Editing a nanobody against an ASCH domain protein

A tyrosine on one strand of our target, an ASCH domain-containing protein from Lactobacillales, meets both the framework and the loops of the starting nanobody. Every structure and binding effect here comes from computation, not measurement.

Target: MQNSQAPETCEAWAFGDSKEMADELSGLVLEGLKTATSSAFEVYQVENEPIPTEGSYSIILDGNQEAVGIIQIQKVTTCAFNQVTEELAIAEGEGDRTLEYWRRVHEEFFRRHLATYGLSFNEEMLIVCEQFELVYAA

Starting nanobody: QVQLQESGGGLVQAGGSLRLSCAASGTTYGIILMGWYRQAPGKEREFVATITLGGTPTYADSVKGRFTISRDNAKNTVYLQMNSLKPEDTAVYYCAVLKLAEEVLLYWGQGTQVTVSS

The predicted pose of the binder on its target:
Amino acid sequence: MQNSQAPETCEAWAFGDSKEMADELSGLVLEGLKTATSSAFEVYQVENEPIPTEGSYSIILDGNQEAVGIIQIQKVTTCAFNQVTEELAIAEGEGDRTLEYWRRVHEEFFRRHLATYGLSFNEEMLIVCEQFELVYAA
Amino acid sequence: QVQLQESGGGLVQAGGSLRLSCAASGTTYGIILMGWYRQAPGKEREFVATITLGGTPTYADSVKGRFTISRDNAKNTVYLQMNSLKPEDTAVYYCAVLKLAEEVLLYWGQGTQVTVSS
């Protein structure tokens, strides 16, 4: 029997929680400086969303909600916030790429983000760490 | 509408080789990436290898050094050369194509069975 499947659409999203973060972070991806991103595991649970799988694709939006590229997820790991490594901080590409910078800015971000769900930051909270490759630039 | 035609699967002894092919037809402009995923019984579909329009390959760790992906852009065909096959490589192998249109669309083939016997 004919076994064609309908194609799947790819989700589109922007980094961070502001126009400025979306522009800055998507720019780092386009420059090849950002190859990883981190998110709070608990938010996936509250939103009843699956964590991303290896080999999946995402459309990256800038601060104007315009598509600027497509990434392919290559590795997905989960670790506690306080167990994030310098290697991950370097791959996230932000600031001076130190672990100290990464921890400060991500604690600030997670406190804001979790608060919108009535949740609190703590250093043992689980982080979903995604490593990815840019496969198309607009 | 992209149609994918896979070939090259089959039964092979451990240590052997197979070459998979997948030809894309239909509205093939806008294809930016082609590749292979696999699904073993009782497991989720997993990434194997992909290759961009410019020829840059990416491999899952489990196949690095044993599998080689390549493509022929004139024929819209992607190939997977599978060497040093192991029983754990037994799966249905699916061709996948990412196409840029009004939306970004991911097309899947029907799958070809690869069975590696010990």

Numbering runs sequentially along each chain, without an antibody scheme. That tyrosine is target Y57, which hydrogen-bonds to binder Y37 and lies against binder L33, L98 and L106. The binder's CDR3 also follows the target's loop from P7 to C10, while CDR2 faces target Q72 and E133. Each mutant is compared with the reference, the best design so far.

1. Q: Is the mutant with T to K at position 58, L to I at 100 and L to F at 106 predicted to be the better binder? A: No, predicted far worse. In the reference, binder T58 hydrogen-bonds to target E133, while L100 and L106 rest on target Y136 and Y57. Lysine could complement the glutamate, but the mutant has no reliable placement, and we cannot single out an edit.

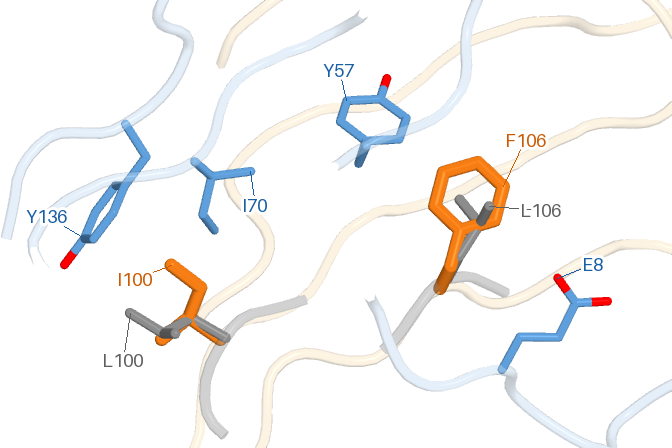
L to F at 106 and L to I at 100, with old side chains gray, new ones orange and target E8, Y57, I70 and Y136 blue. Each close-up shows one of several predicted models, with close polar atoms joined by dashes; the discussion ignores those that don't recur across predictions.

2. Q: Should we consider V to M at position 104 a predicted downgrade? A: Yes, a large one. This CDR3 valine nestles against target C10, I59 and I70, and its backbone bonds to that of C10. No dependable complex emerges with methionine. It is also hydrophobic, so its greater length or flexibility may be the trouble.

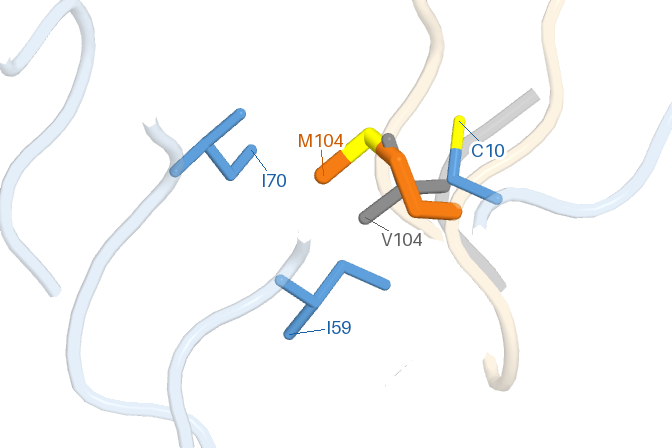
V to M at 104, beside target C10, I59 and I70.

3. Q: Is predicted binding lost with T to V at position 58, L to I at 100 and L to S at 106? A: Yes, it declines sharply, and the docking is uncertain. Valine lacks the hydroxyl that binder T58 offers target E133, and serine has little surface to lay on target Y57. Either could matter, as could the isoleucine.

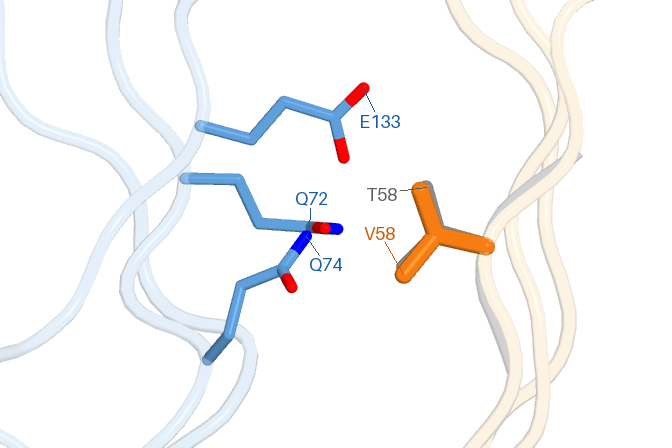
T to V at 58, overlaid on the reference pose near target Q72, Q74 and E133.

4. Q: True or false: Y to S at position 107 changes predicted binding very little. A: False; it deteriorates greatly. Binder Y107, in CDR3, lies against target P7, and aromatic rings pair well with proline. The mutant cannot be placed with confidence, plausibly because serine removes that broad surface.

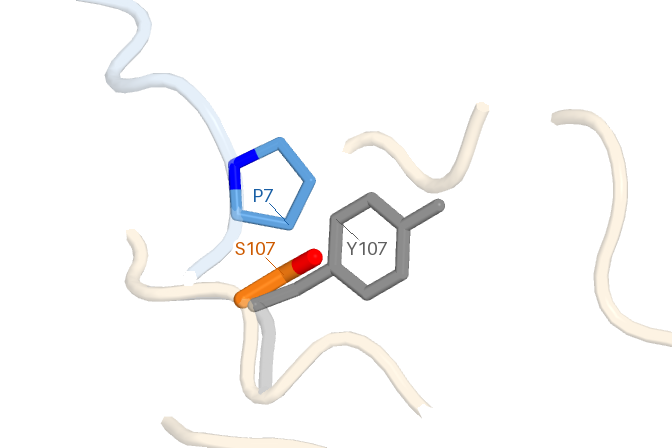
Y to S at 107, overlaid on the reference pose beside target P7.

5. Q: Do I to Y at position 32, L to Q at 100 and V to P at 104 make a better predicted binder? A: No, a far worse one, with no settled pose. Binder I32 and L100 both touch target Y136, and the edits add bulk and polarity there. Proline also lacks a backbone NH and could distort CDR3 beside target C10. These possible causes remain entangled.

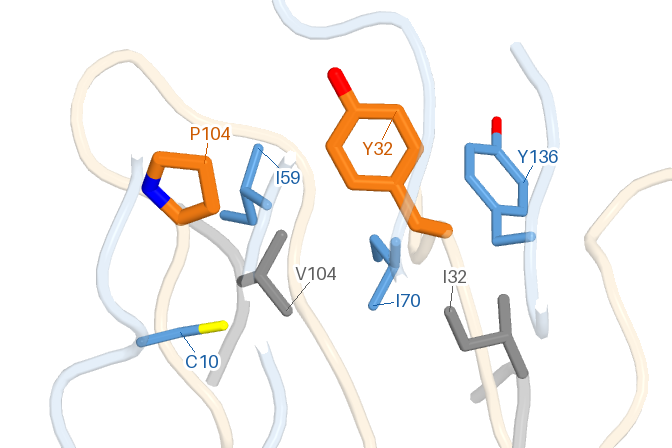
V to P at 104 and I to Y at 32, with target C10, I59, I70 and Y136.

6. Q: Is the mutant with L to S at position 98, L to R at 105 and Y to V at 107 an expected downgrade? A: Yes, a severe one. The original CDR3 residues cover target Y57, P7 and T9. Shrinking two and charging the other may strip away too much nonpolar surface, though no trustworthy pose is available to confirm this.

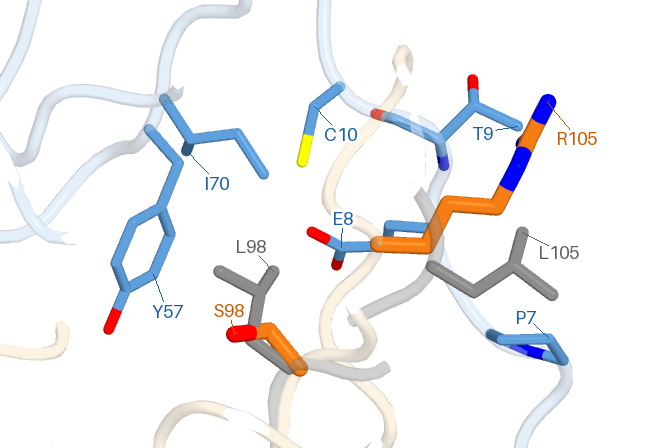
L to R at 105 and L to S at 98, overlaid on the reference pose near target P7, T9 and Y57.

7. Q: Is binding predicted to be lost with L to R at position 98? A: Yes, it falls steeply. Binder L98 sits against the ring of target Y57. The arginine mutant has no convincing placement, and we can infer that a long, charged side chain suits this largely nonpolar spot poorly.

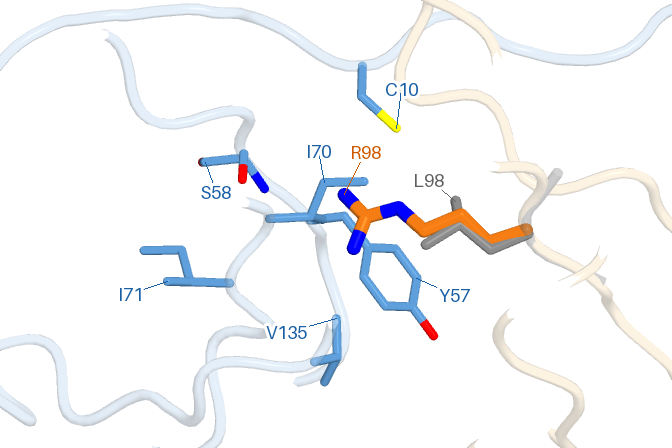
L to R at 98, overlaid on the reference pose near target Y57, I70 and V135.

8. Q: True or false: T to V at position 56, L to I at 98 and L to A at 105 change computed binding very little. A: False; it deteriorates badly, leaving the pose in doubt. Binder T56 only grazes target E133. Isoleucine alters the shape offered to target Y57, and alanine offers less to target P7 and T9. Each edit looks mild, and we cannot divide the blame.

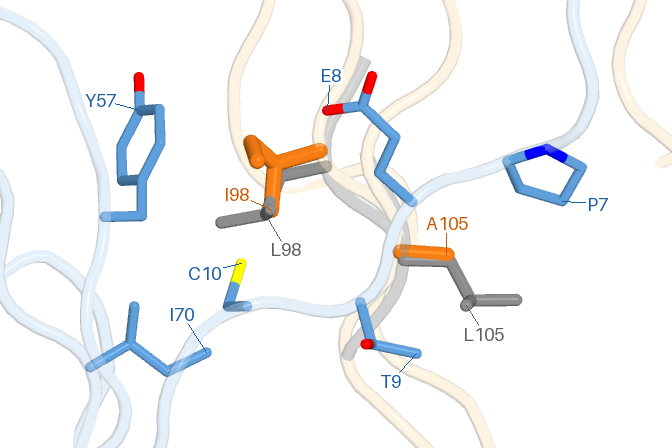
L to I at 98 and L to A at 105, near target P7, T9, Y57 and I70.

9. Q: Is the mutant with L to V at position 100 predicted to be the better binder? A: Yes, predicted better, and it becomes the reference. Valine touches target Y136 as leucine did, while the backbone hydrogen bond between binder V104 and target C10 disappears. A shorter side chain may let CDR3 settle more comfortably, but the contacts do not explain the gain.

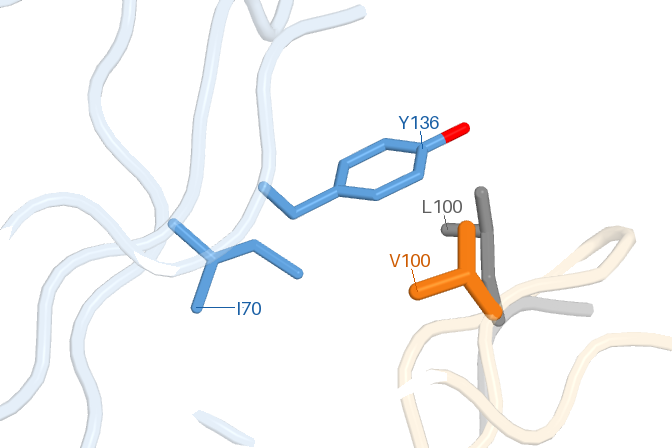
L to V at 100, with target I70 and Y136.

10. Q: Should T to S at position 58 count as a predicted downgrade? A: No, an upgrade, and we carry it forward alongside V100. Serine preserves this CDR2 position's hydrogen bond to target E133. Dropping the methyl group may give the hydroxyl more freedom, though the contact itself is unchanged.

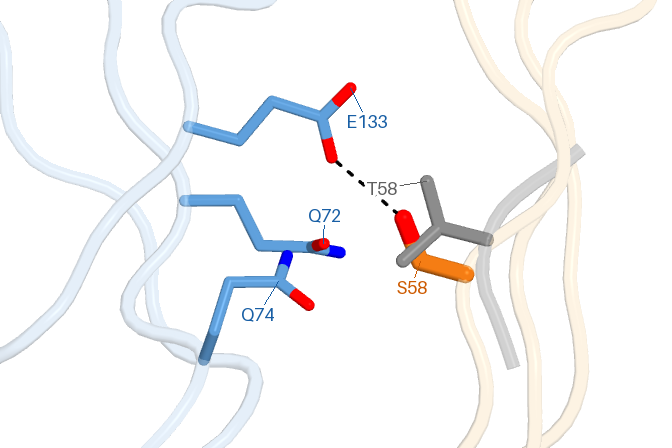
T to S at 58, with target Q72, Q74 and E133.

11. Q: Is modelled binding lost with L to F at position 33, S to Y at 58 and L to H at 105? A: Yes, it declines heavily. Binder L33 fits against target Y57 and V135, S58 bonds to target E133, and L105 covers target P7 and T9. Rings at all these positions might crowd the interface, but the pose is too uncertain to say where.

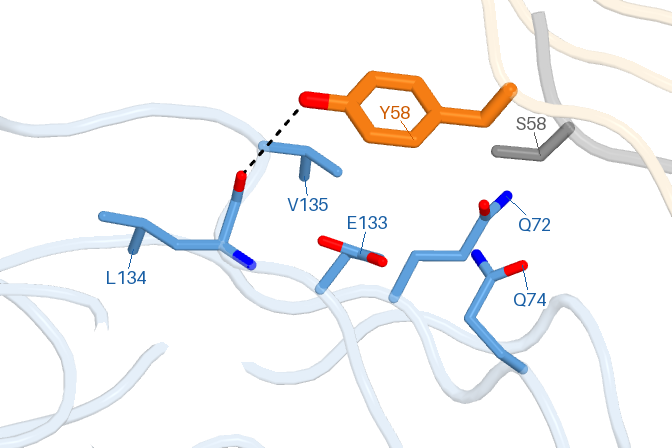
S to Y at 58, near target Q72, Q74, E133, L134 and V135.

12. Q: True or false: L to Q at position 98 changes predicted binding very little. A: False; it deteriorates markedly, and no firm pose results. Glutamine is neutral and near leucine in size, so charge alone cannot explain the losses at this position. The spot beside target Y57 seems to favor leucine's nonpolar character, and perhaps its exact shape.

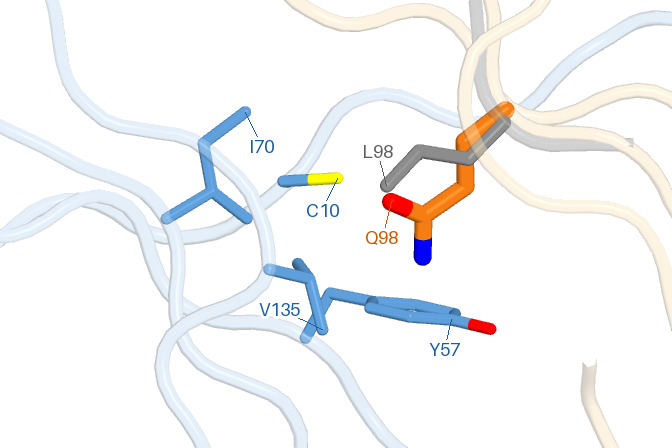
L to Q at 98, overlaid on the reference pose near target C10, Y57, I70 and V135.

13. Q: Are L to P at position 33, L to F at 106 and Y to F at 107 predicted to give the better binder? A: No, predicted far worse, without a credible pose. Both binder leucines rest on target Y57; proline may bend CDR1, and phenylalanine at 106 adds bulk. Position 107 retains a ring for target P7, but this combination cannot tell us whether that suffices.

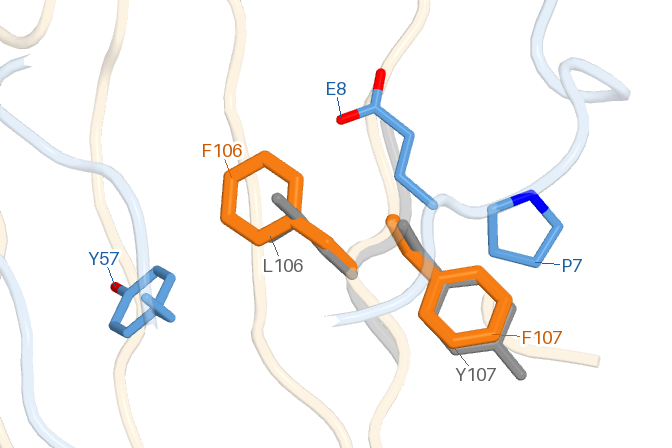
L to F at 106 and Y to F at 107, with target P7, E8 and Y57.

14. Q: Is T to R at position 56 an expected downgrade? A: No, essentially a lateral move, so the reference stands. Where threonine only brushed target E133, arginine lies against it, forms a salt bridge and hydrogen-bonds to the backbone of target L134. Elsewhere, binder L98 gains contact with target I70, and binder W108 loses contact with target Q5. The cost of desolvating and ordering arginine may offset its new bonds.

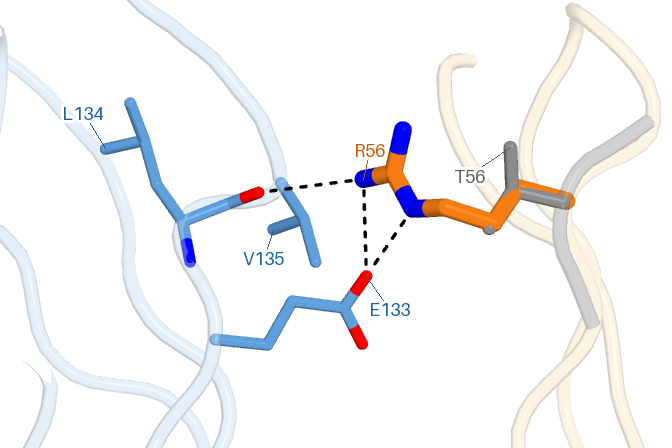
T to R at 56, with target E133, L134 and V135.

15. Q: Is predicted binding lost with G to D at position 54, T to R at 56 and A to G at 101? A: No, it is gained, and all three edits enter the reference. Binder R56 again engages target E133 and L134. Neither position 54 in CDR2 nor 101 in CDR3 touches the target consistently, before or after. Since arginine alone made little difference, one or both companions probably contribute, perhaps through loop shape.

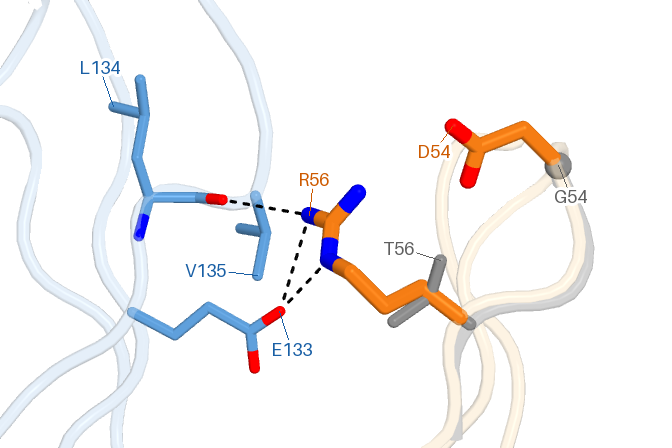
T to R at 56 and G to D at 54, with target E133, L134 and V135.

16. Q: True or false: Y to S at position 29 changes computed binding very little. A: True, and the reference stays. Neither side chain makes lasting contact with the target from this CDR1 position, which probably explains why the ring is dispensable here.

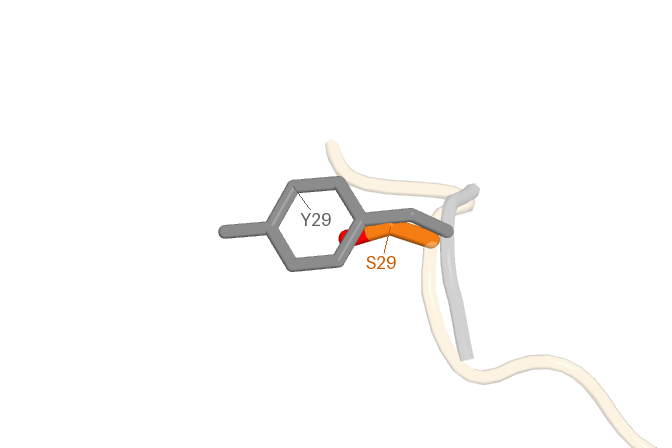
Y to S at 29, with no target residue near enough to be drawn.

The best design is mutant 15, carrying D54, R56, S58, V100 and G101. It is predicted to bind far better than the start, with a confidently modelled interface.

Final nanobody: QVQLQESGGGLVQAGGSLRLSCAASGTTYGIILMGWYRQAPGKEREFVATITLDGRPSYADSVKGRFTISRDNAKNTVYLQMNSLKPEDTAVYYCAVLKVGEEVLLYWGQGTQVTVSS

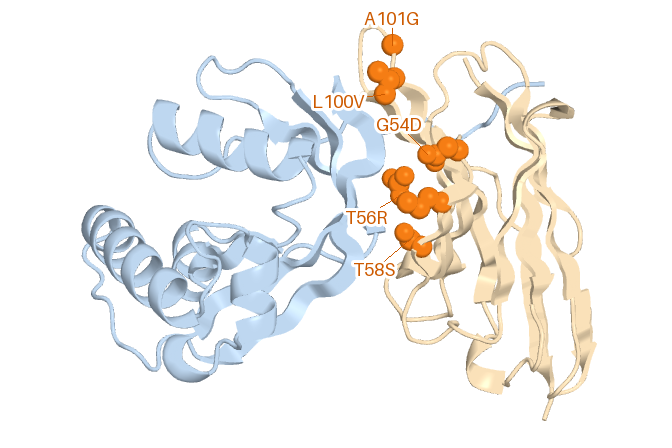
The final complex, with the target pale blue, the binder pale orange and side chains that differ from the start as orange spheres.

So what does this target want? The predictions favor nonpolar cover around its Y57, supplied by binder L33, L98 and L106, with binder Y37 providing a hydrogen bond. They favor compact valines at binder 100, against target Y136, and at 104, against target C10, I59 and I70. Along the target's N-terminal loop, the best design retains binder L105 and Y107 on P7, with L106 and W108 hydrogen-bonding to E8.

In CDR2, the predictions favor a small hydroxyl at 58 for target E133, while binder T50 keeps its bond to target Q72. Arginine at 56 complements E133 too, but brings a predicted gain only in company with D54 and G101. They argue against arginine or glutamine at binder 98, methionine at 104 and serine at 107. Changing several close contacts together also fares consistently poorly, though it leaves each individual edit's effect unknown.